Client: The target is a CHRD domain-containing protein, with this sequence: MNQGAEPASEASEPVVVALSAQNDSGMNGTATLTSMGGSTLVELALTGAPAGIVQPAHIHTGSCATIGGVVYPLEFPVNGVSATTLNVSLDAILAQLPLALNVHKSAEEVSVYVACGDLMR

The starting binder is: GFNFTKRENDLVERLLILVIVYIQKKGKYHLNQETFEKVQRRVKEHGDRIKSEKDLKKVAKEFIKEFLN

Computed backbone of the complex, before any changes:
């Protein structure tokens, strides 16, 4: 039973990813992925970030439990905030699940994770 | 994409972090996919010579000089 309706609006709704503290960092917040007509705006908003510290952030293959290789580097947040425009559609990102968004403690302590969230549809 | 080993994925991530920190320090916040793809290629072509943090930093400096300055 096909209704003939196309679900075109699904790709245009923001995807909100809960970012949870790792390694007792005290950093929590969200990543919001918004469709921008063939591009995707990724906005990070975290509380608890150390003042003025550049903290590497990427979208990786896998999950927060099993972080894989980098798929999309992001603008690295400072004071818990960044905005990145990716030249890829939100639908194309979501077609690559499972993906995780991970924030590292600093450029010097890359192996220490401070926040992570699993991307979901 | 390309199949990257776990070692190659680690090198890509570490090199990328050094490169992006440089871009951000210069006040250039426009990250692009082309730069990421160049980092991936550098690791595929030259990753075997990266055996230490010193080697990684040298490769990063060469990359920055070649592609970003």
């Amino acid at each position: 039973m096909n209704q003939g309706a196309e679900p075109a609006s699904e790709a245009s709704e923001p995807v909100v990813v809960a970012l949870s503290a790792q390694n007792d960092s005290g950093m929590n917040g969200t990543a919001t992925l918004t469709s921008m007509g063939g591009s995707t705006l990724v906005e990070l908003a975290l509380t608890g970030a150390p003042a003025g510290i550049v903290q590497p952030a990427h979208i990786h293959t896998g999950s927060c439990a099993t972080i894989g290789g980098v798929v999309y580097p992001l603008e690295f947040p400072v004071n818990g905030v960044s905005a990145t425009t990716l030249n890829v559609s939100l639908d194309a990102i979501l077609a690559q699940l499972p993906l995780a968004l991970n924030v590292h403690k600093s450029a010097e302590e890359v192996s220490v994770y401070v926040a992570c969230g699993d991307l979901m549809r | 994409g390309f199949n990257f080993t776990k070692r190659e994925n680690d090198l890509v991530e570490r090199l990328l972090i050094l490169v992006i920190v440089y871009i951000q320090k210069k006040g250039k916040y426009h990250l692009n996919q082309e730069t990421f793809e160049k980092v991936q290629r550098r690791v595929k072509e030259h990753g075997d010579r990266i055996k230490s943090e010193k080697d990684l930093k040298k490769v990063a400096k060469e990359f920055i000089k070649e592609f970003l300055n």

Consultant: Every structure and outcome here is computed, and none rests on a binding measurement.

Client: What does N9E/Q24R, in the binder's first helix, do?

Consultant: Computed binding stays about the same, so the starting binder remains the working design. E9 keeps N9's contact with target G69 and adds a hydrogen bond to its backbone. R24 rests against target V54, giving up Q24's packing and backbone hydrogen bond with target F76. A gain may offset a loss, but the pair cannot show either replacement's separate effect.

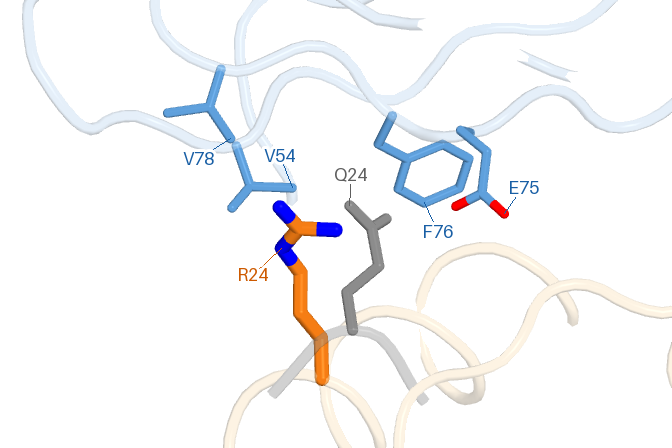
Q24R is shown near target V54, E75 and F76, with the old side chain gray, the new one orange and target residues blue. Dashes in these pictures mark polar contacts in a single prediction; the text goes by what most predictions agree on, which may be fewer bonds.

Client: What about Y29L, in the binder's loop?

Consultant: It is predicted to weaken binding greatly and is dropped. Y29 has no steady contact with the target, yet with leucine there the binder can no longer be placed reliably. The contacts do not explain this.

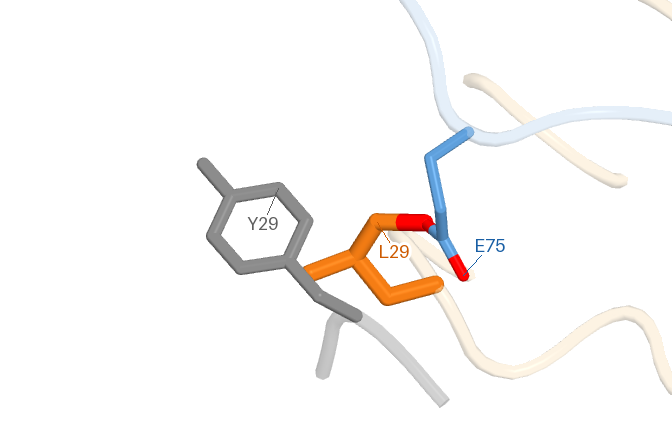
Y29L is shown with target E75.

Client: And L16S, in the first helix?

Consultant: Computed binding goes down sharply, so L16 stays. The leucine lies against target P73, whereas the serine mutant has no dependable bound arrangement. Serine may be too short to cover that patch, and it also supports a helix less well.

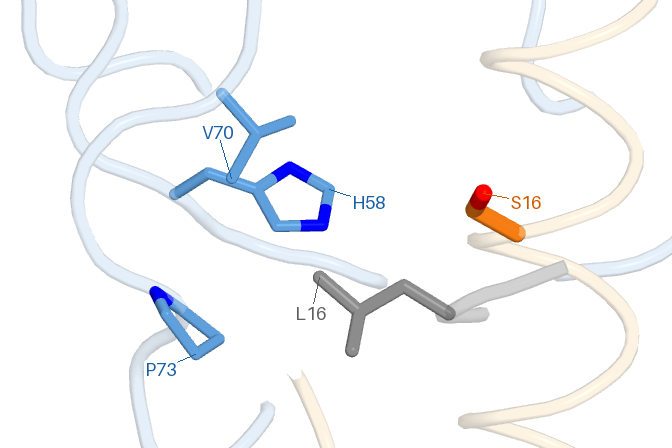
L16S is shown with target H58, V70 and P73.

Client: How does F36V, in the second helix, fare?

Consultant: The modelled interaction is essentially unchanged, and the replacement is not kept. F36 covers target V70, V71 and P73, and valine still reaches V70 and P73. Binder Q33 picks up target Y72, while binder L16 and L31 lose target P73 and L74, respectively. An aromatic ring seems dispensable here.

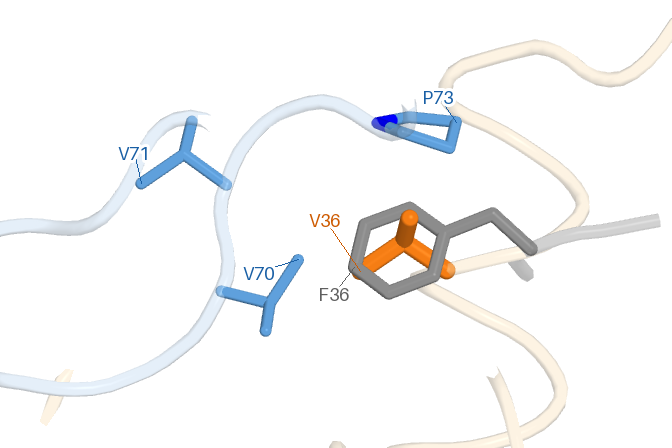
F36V is shown beside target V70, V71 and P73.

Client: And F36I at the same position?

Consultant: That is computed to be unfavorable, so the working design keeps F36. Isoleucine holds only target P73, which binder L16 loses, although binder E13 gains target H60. Since the smaller valine is tolerated, I suspect that shape and the lost contact with target V70 matter more than size.

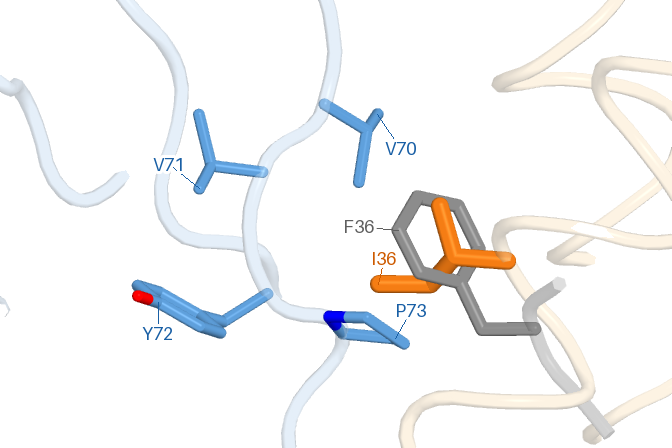
F36I is shown with target V70, V71, Y72 and P73.

Client: What happens with I20V, in the first helix?

Consultant: It is predicted to strengthen binding, and this mutant becomes the working design. Isoleucine touches target P73 and F76, while valine, one carbon smaller, touches only F76. Less bulk may let the helix settle more comfortably, even at the cost of a contact.

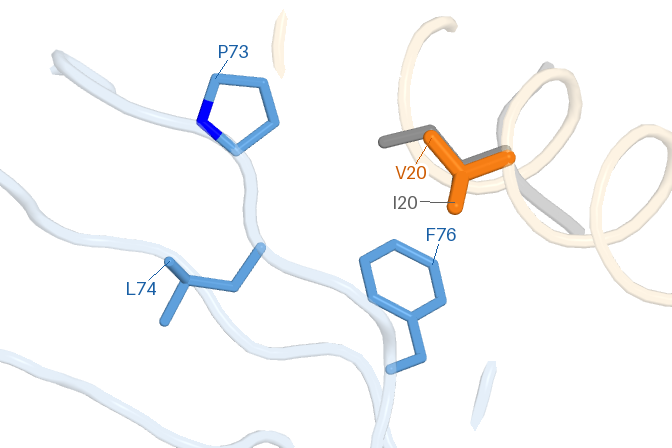
I20V is shown near target P73, L74 and F76.

Client: What does V20A do from there?

Consultant: Computed binding holds level, and V20 stays. Alanine still reaches target F76. Binder L16 gains target V70 and binder H30 forms a hydrogen bond to target E75, while binder L31 loses target L74. A methyl group appears to serve as well as valine here.

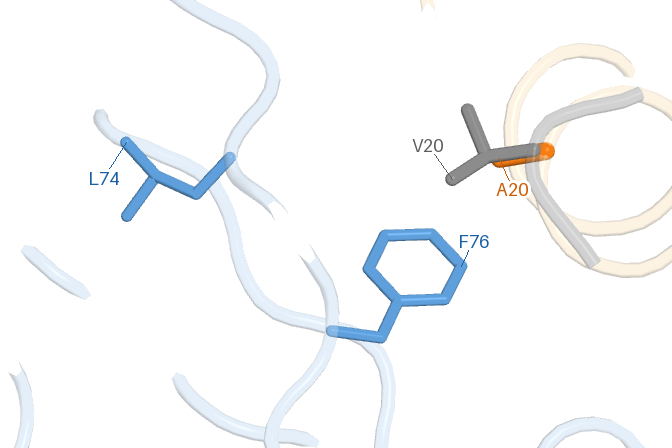
V20A is shown with target L74 and F76.

Client: What about E13D, also in the first helix?

Consultant: The modelled interaction gets much weaker, so E13 is retained. In the working design, the glutamate hydrogen-bonds to target H58, H60 and H104 and lies against H58 and V70. With aspartate, no convincing complex emerges. The charge is the same, so the likely problem is reach: one methylene less may leave the carboxylate short of the histidines on the target's strands.

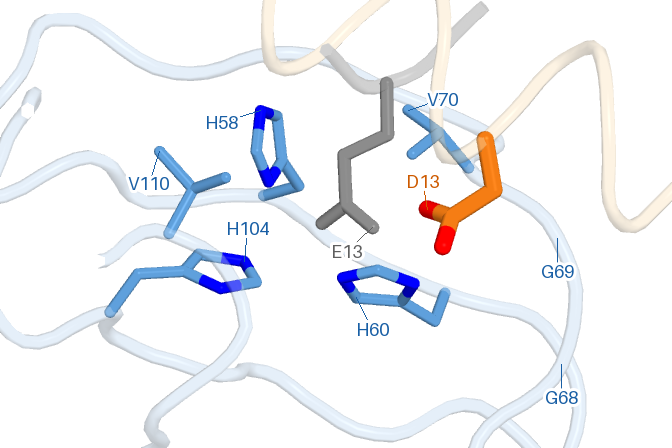
E13D is shown with target H58, H60, V70 and H104.

Client: How does Y29K, in the loop, compare?

Consultant: It makes no real difference to predicted binding and is not carried forward. Lysine only grazes target E75, so the opposite charges form no firm pair. Tyrosine thus seems unnecessary in this working design, which leaves the earlier leucine result unexplained.

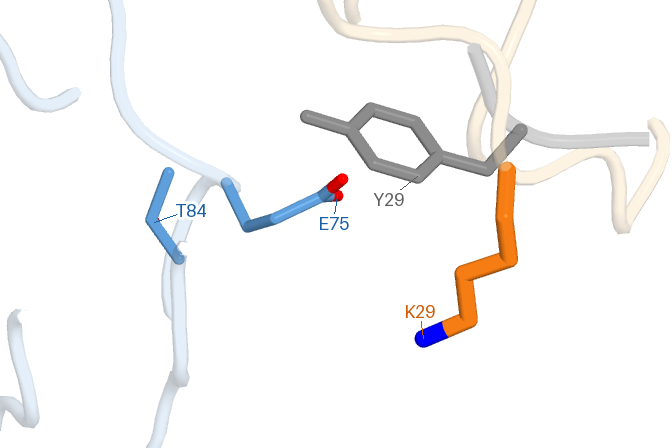
Y29K is shown with target E75 and T84.

Client: And N9E/V20G together?

Consultant: Computed binding goes up, and both replacements enter the working design. E9 sits against target G69 as N9 does, while G20 scarcely meets target F76. Nearby contacts rearrange: binder L16 moves from target P73 to V70, and binder I17 trades target F76 for H104. In the loop, binder H30 gains a hydrogen bond to target E75 and binder L31 loses target L74. Removing the side chain may let the helix shift toward the histidines, but neither replacement can take sole credit.

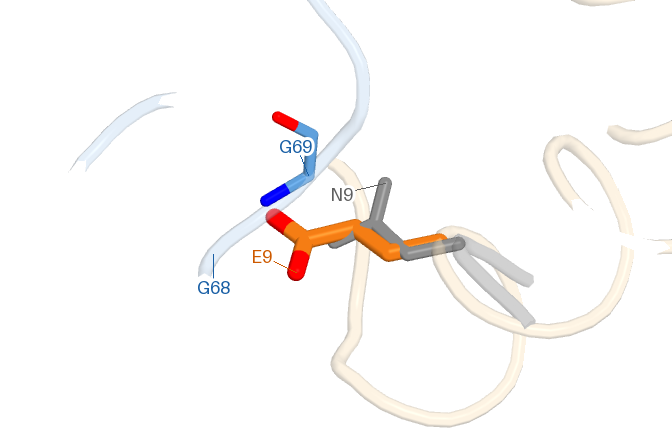
N9E is shown beside target G68 and G69.

Client: What comes of G20V/K26E, both in the first helix?

Consultant: The pair is predicted to weaken binding and is set aside. Valine regains target F76, and binder L16 and I17 return to target P73 and F76, leaving V70 and H104. Binder position 26 makes no lasting contact with either side chain. The reversal fits the idea that position 20 governs how the helix sits, though the charge swap could contribute.

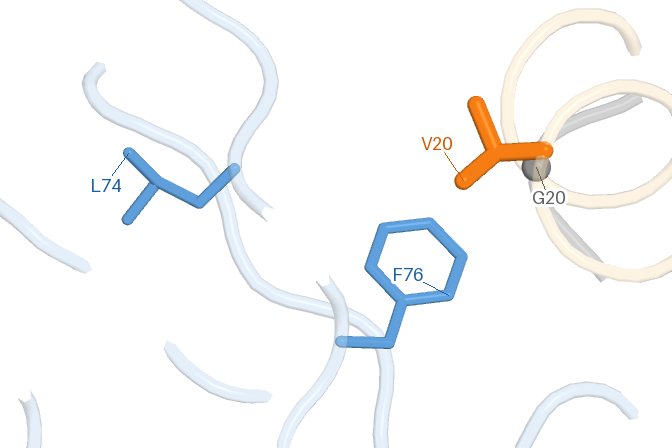
G20V is shown near target L74 and F76.

Client: What about T35I, in the second helix?

Consultant: The modelled interaction is about as strong as before, so T35 stays. Neither side chain engages the target steadily, so the added hydrophobic surface presumably has nothing there to cover. Binder L31 gains target F76 without evident benefit.

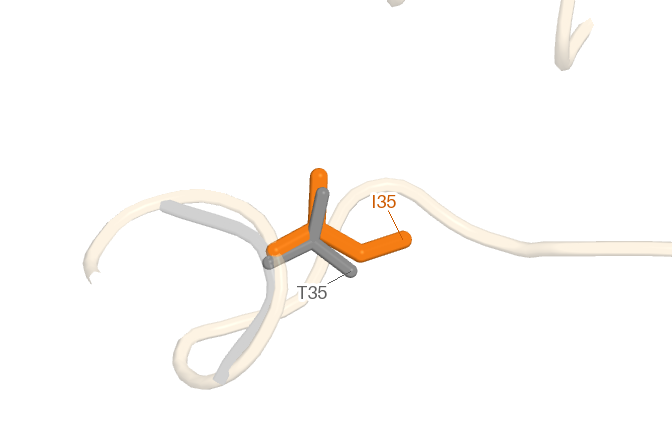
T35I is shown, with no target residue close enough to be drawn.

Client: And G20I/L31A, in the first helix and the loop?

Consultant: This mutant is computed to be strongly unfavorable and is discarded. I20 contacts target F76, while A31 touches target L74 in place of leucine's contact with P73. Hydrogen bonds from binder E13 to target H58 and from binder H30 to target E75 disappear. Crowding at position 20, a less well anchored loop, or both could be responsible.

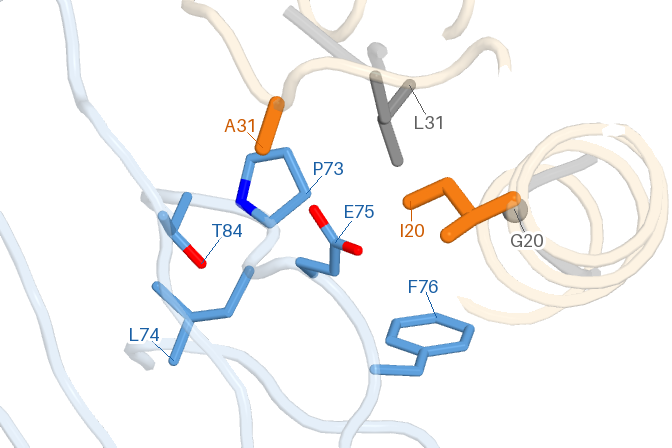
G20I/L31A is shown with target P73, L74, E75 and F76.

Client: What does I17Y do in the first helix?

Consultant: It is predicted to diminish binding greatly, so I17 remains. Isoleucine nestles among target P56, H58, H104, A107 and V110. Tyrosine keeps all but A107 and adds a hydrogen bond to H104, but binder E13 loses its hydrogen bonds to target H58 and H60. The large ring probably disturbs that neighboring polar network.

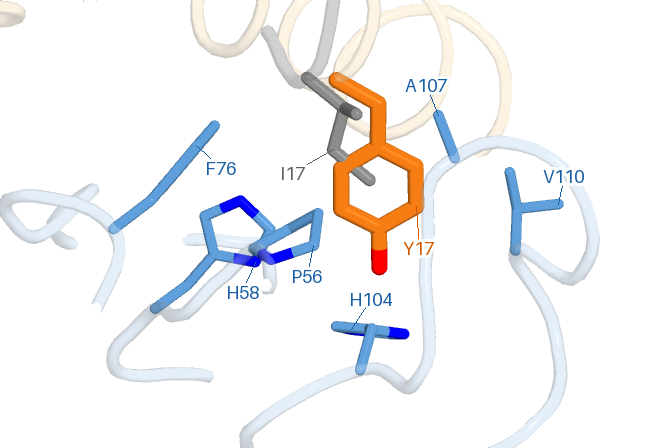
I17Y is shown among target P56, H58, H104, A107 and V110.

Client: How about L16Q?

Consultant: The modelled interaction gets stronger, and Q16 joins the working design. Where leucine touches target V70, glutamine lies against target P73 and hydrogen-bonds to target H58. Binder E13 gives up its own bond to that histidine, and binder L31 leaves target P73. Unlike serine, tried in the starting binder, glutamine seems long enough both to pack and to offer the histidine a polar partner.

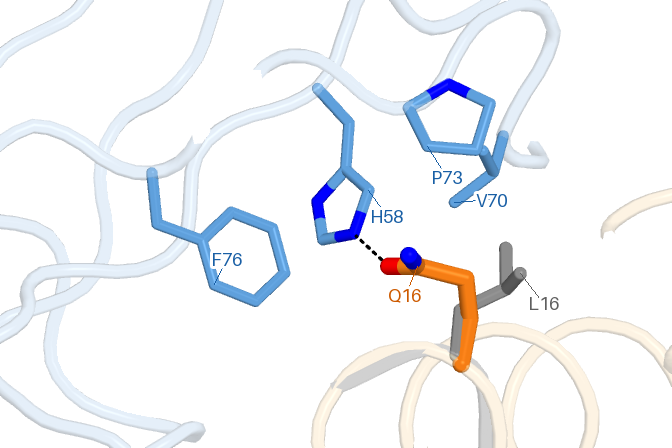
L16Q is shown with target H58, V70, P73 and F76.

Client: And E9T/E13H?

Consultant: Computed binding goes down, so both glutamates stay. T9 only brushes target G69. H13 keeps the hydrogen bond to target H104 and the contact with V70, but loses H58 and touches H60 without bonding to it. New contacts from binder Q24 to target V54 and from binder L31 to target P73 and L74 do not make up the difference. Losing the carboxylate among the histidines is a plausible cause, though position 9 may share the blame.

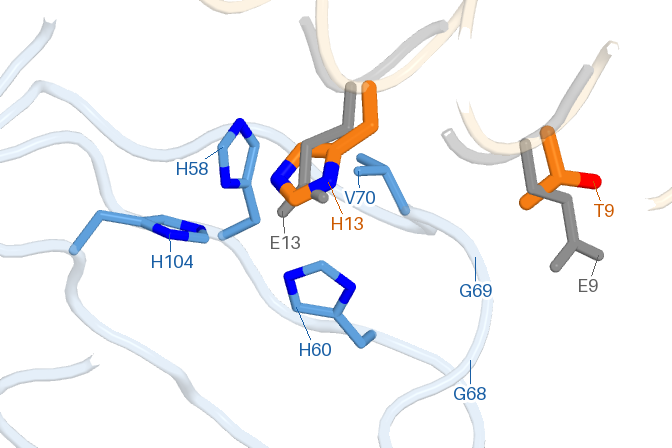
E9T/E13H is shown with target H58, H60, G69, V70 and H104.

Client: Which design comes out best overall?

Consultant: The one carrying N9E/L16Q/I20G relative to the start. It is predicted to bind far more strongly than the starting binder, and its interface is modelled with confidence. Its sequence is: GFNFTKREEDLVERLQILVGVYIQKKGKYHLNQETFEKVQRRVKEHGDRIKSEKDLKKVAKEFIKEFLN

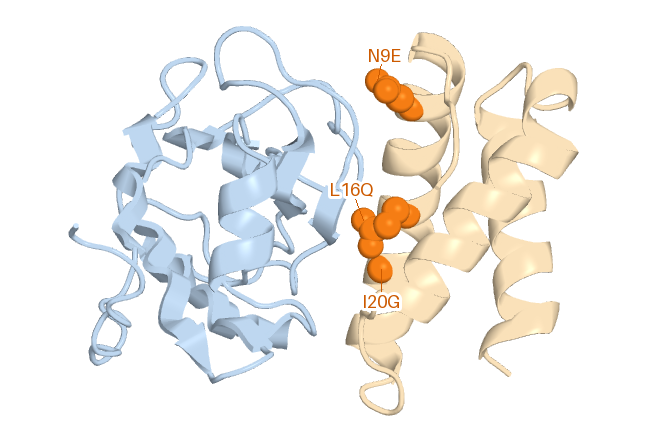
The whole final complex is shown with the target pale blue, the binder pale orange and the side chains that differ from the start as orange spheres.

Client: What does this target want from a binder?

Consultant: The predictions favor a first helix that brings long polar side chains to the target's histidines: glutamate at binder position 13 for H60 and H104, and glutamine at 16 for H58. Beside them, they favor isoleucine at 17 against target P56, A107 and V110, and little bulk at 20, facing target F76. The best design pairs glycine there with glutamate at 9, next to target G69, though their separate contributions are unresolved.

Around this center, binder V21, Q24 and L31 gather on target F76, with Q24 also bonding to its backbone. Binder position 36 covers target V70 and P73, where phenylalanine or valine does better than isoleucine.

The predictions argue against aspartate at 13, serine at 16, tyrosine at 17, bulk at 20 combined with alanine at 31, and, for unclear reasons, leucine at 29. Overall, they favor suitable reach and shape over simply adding contacts.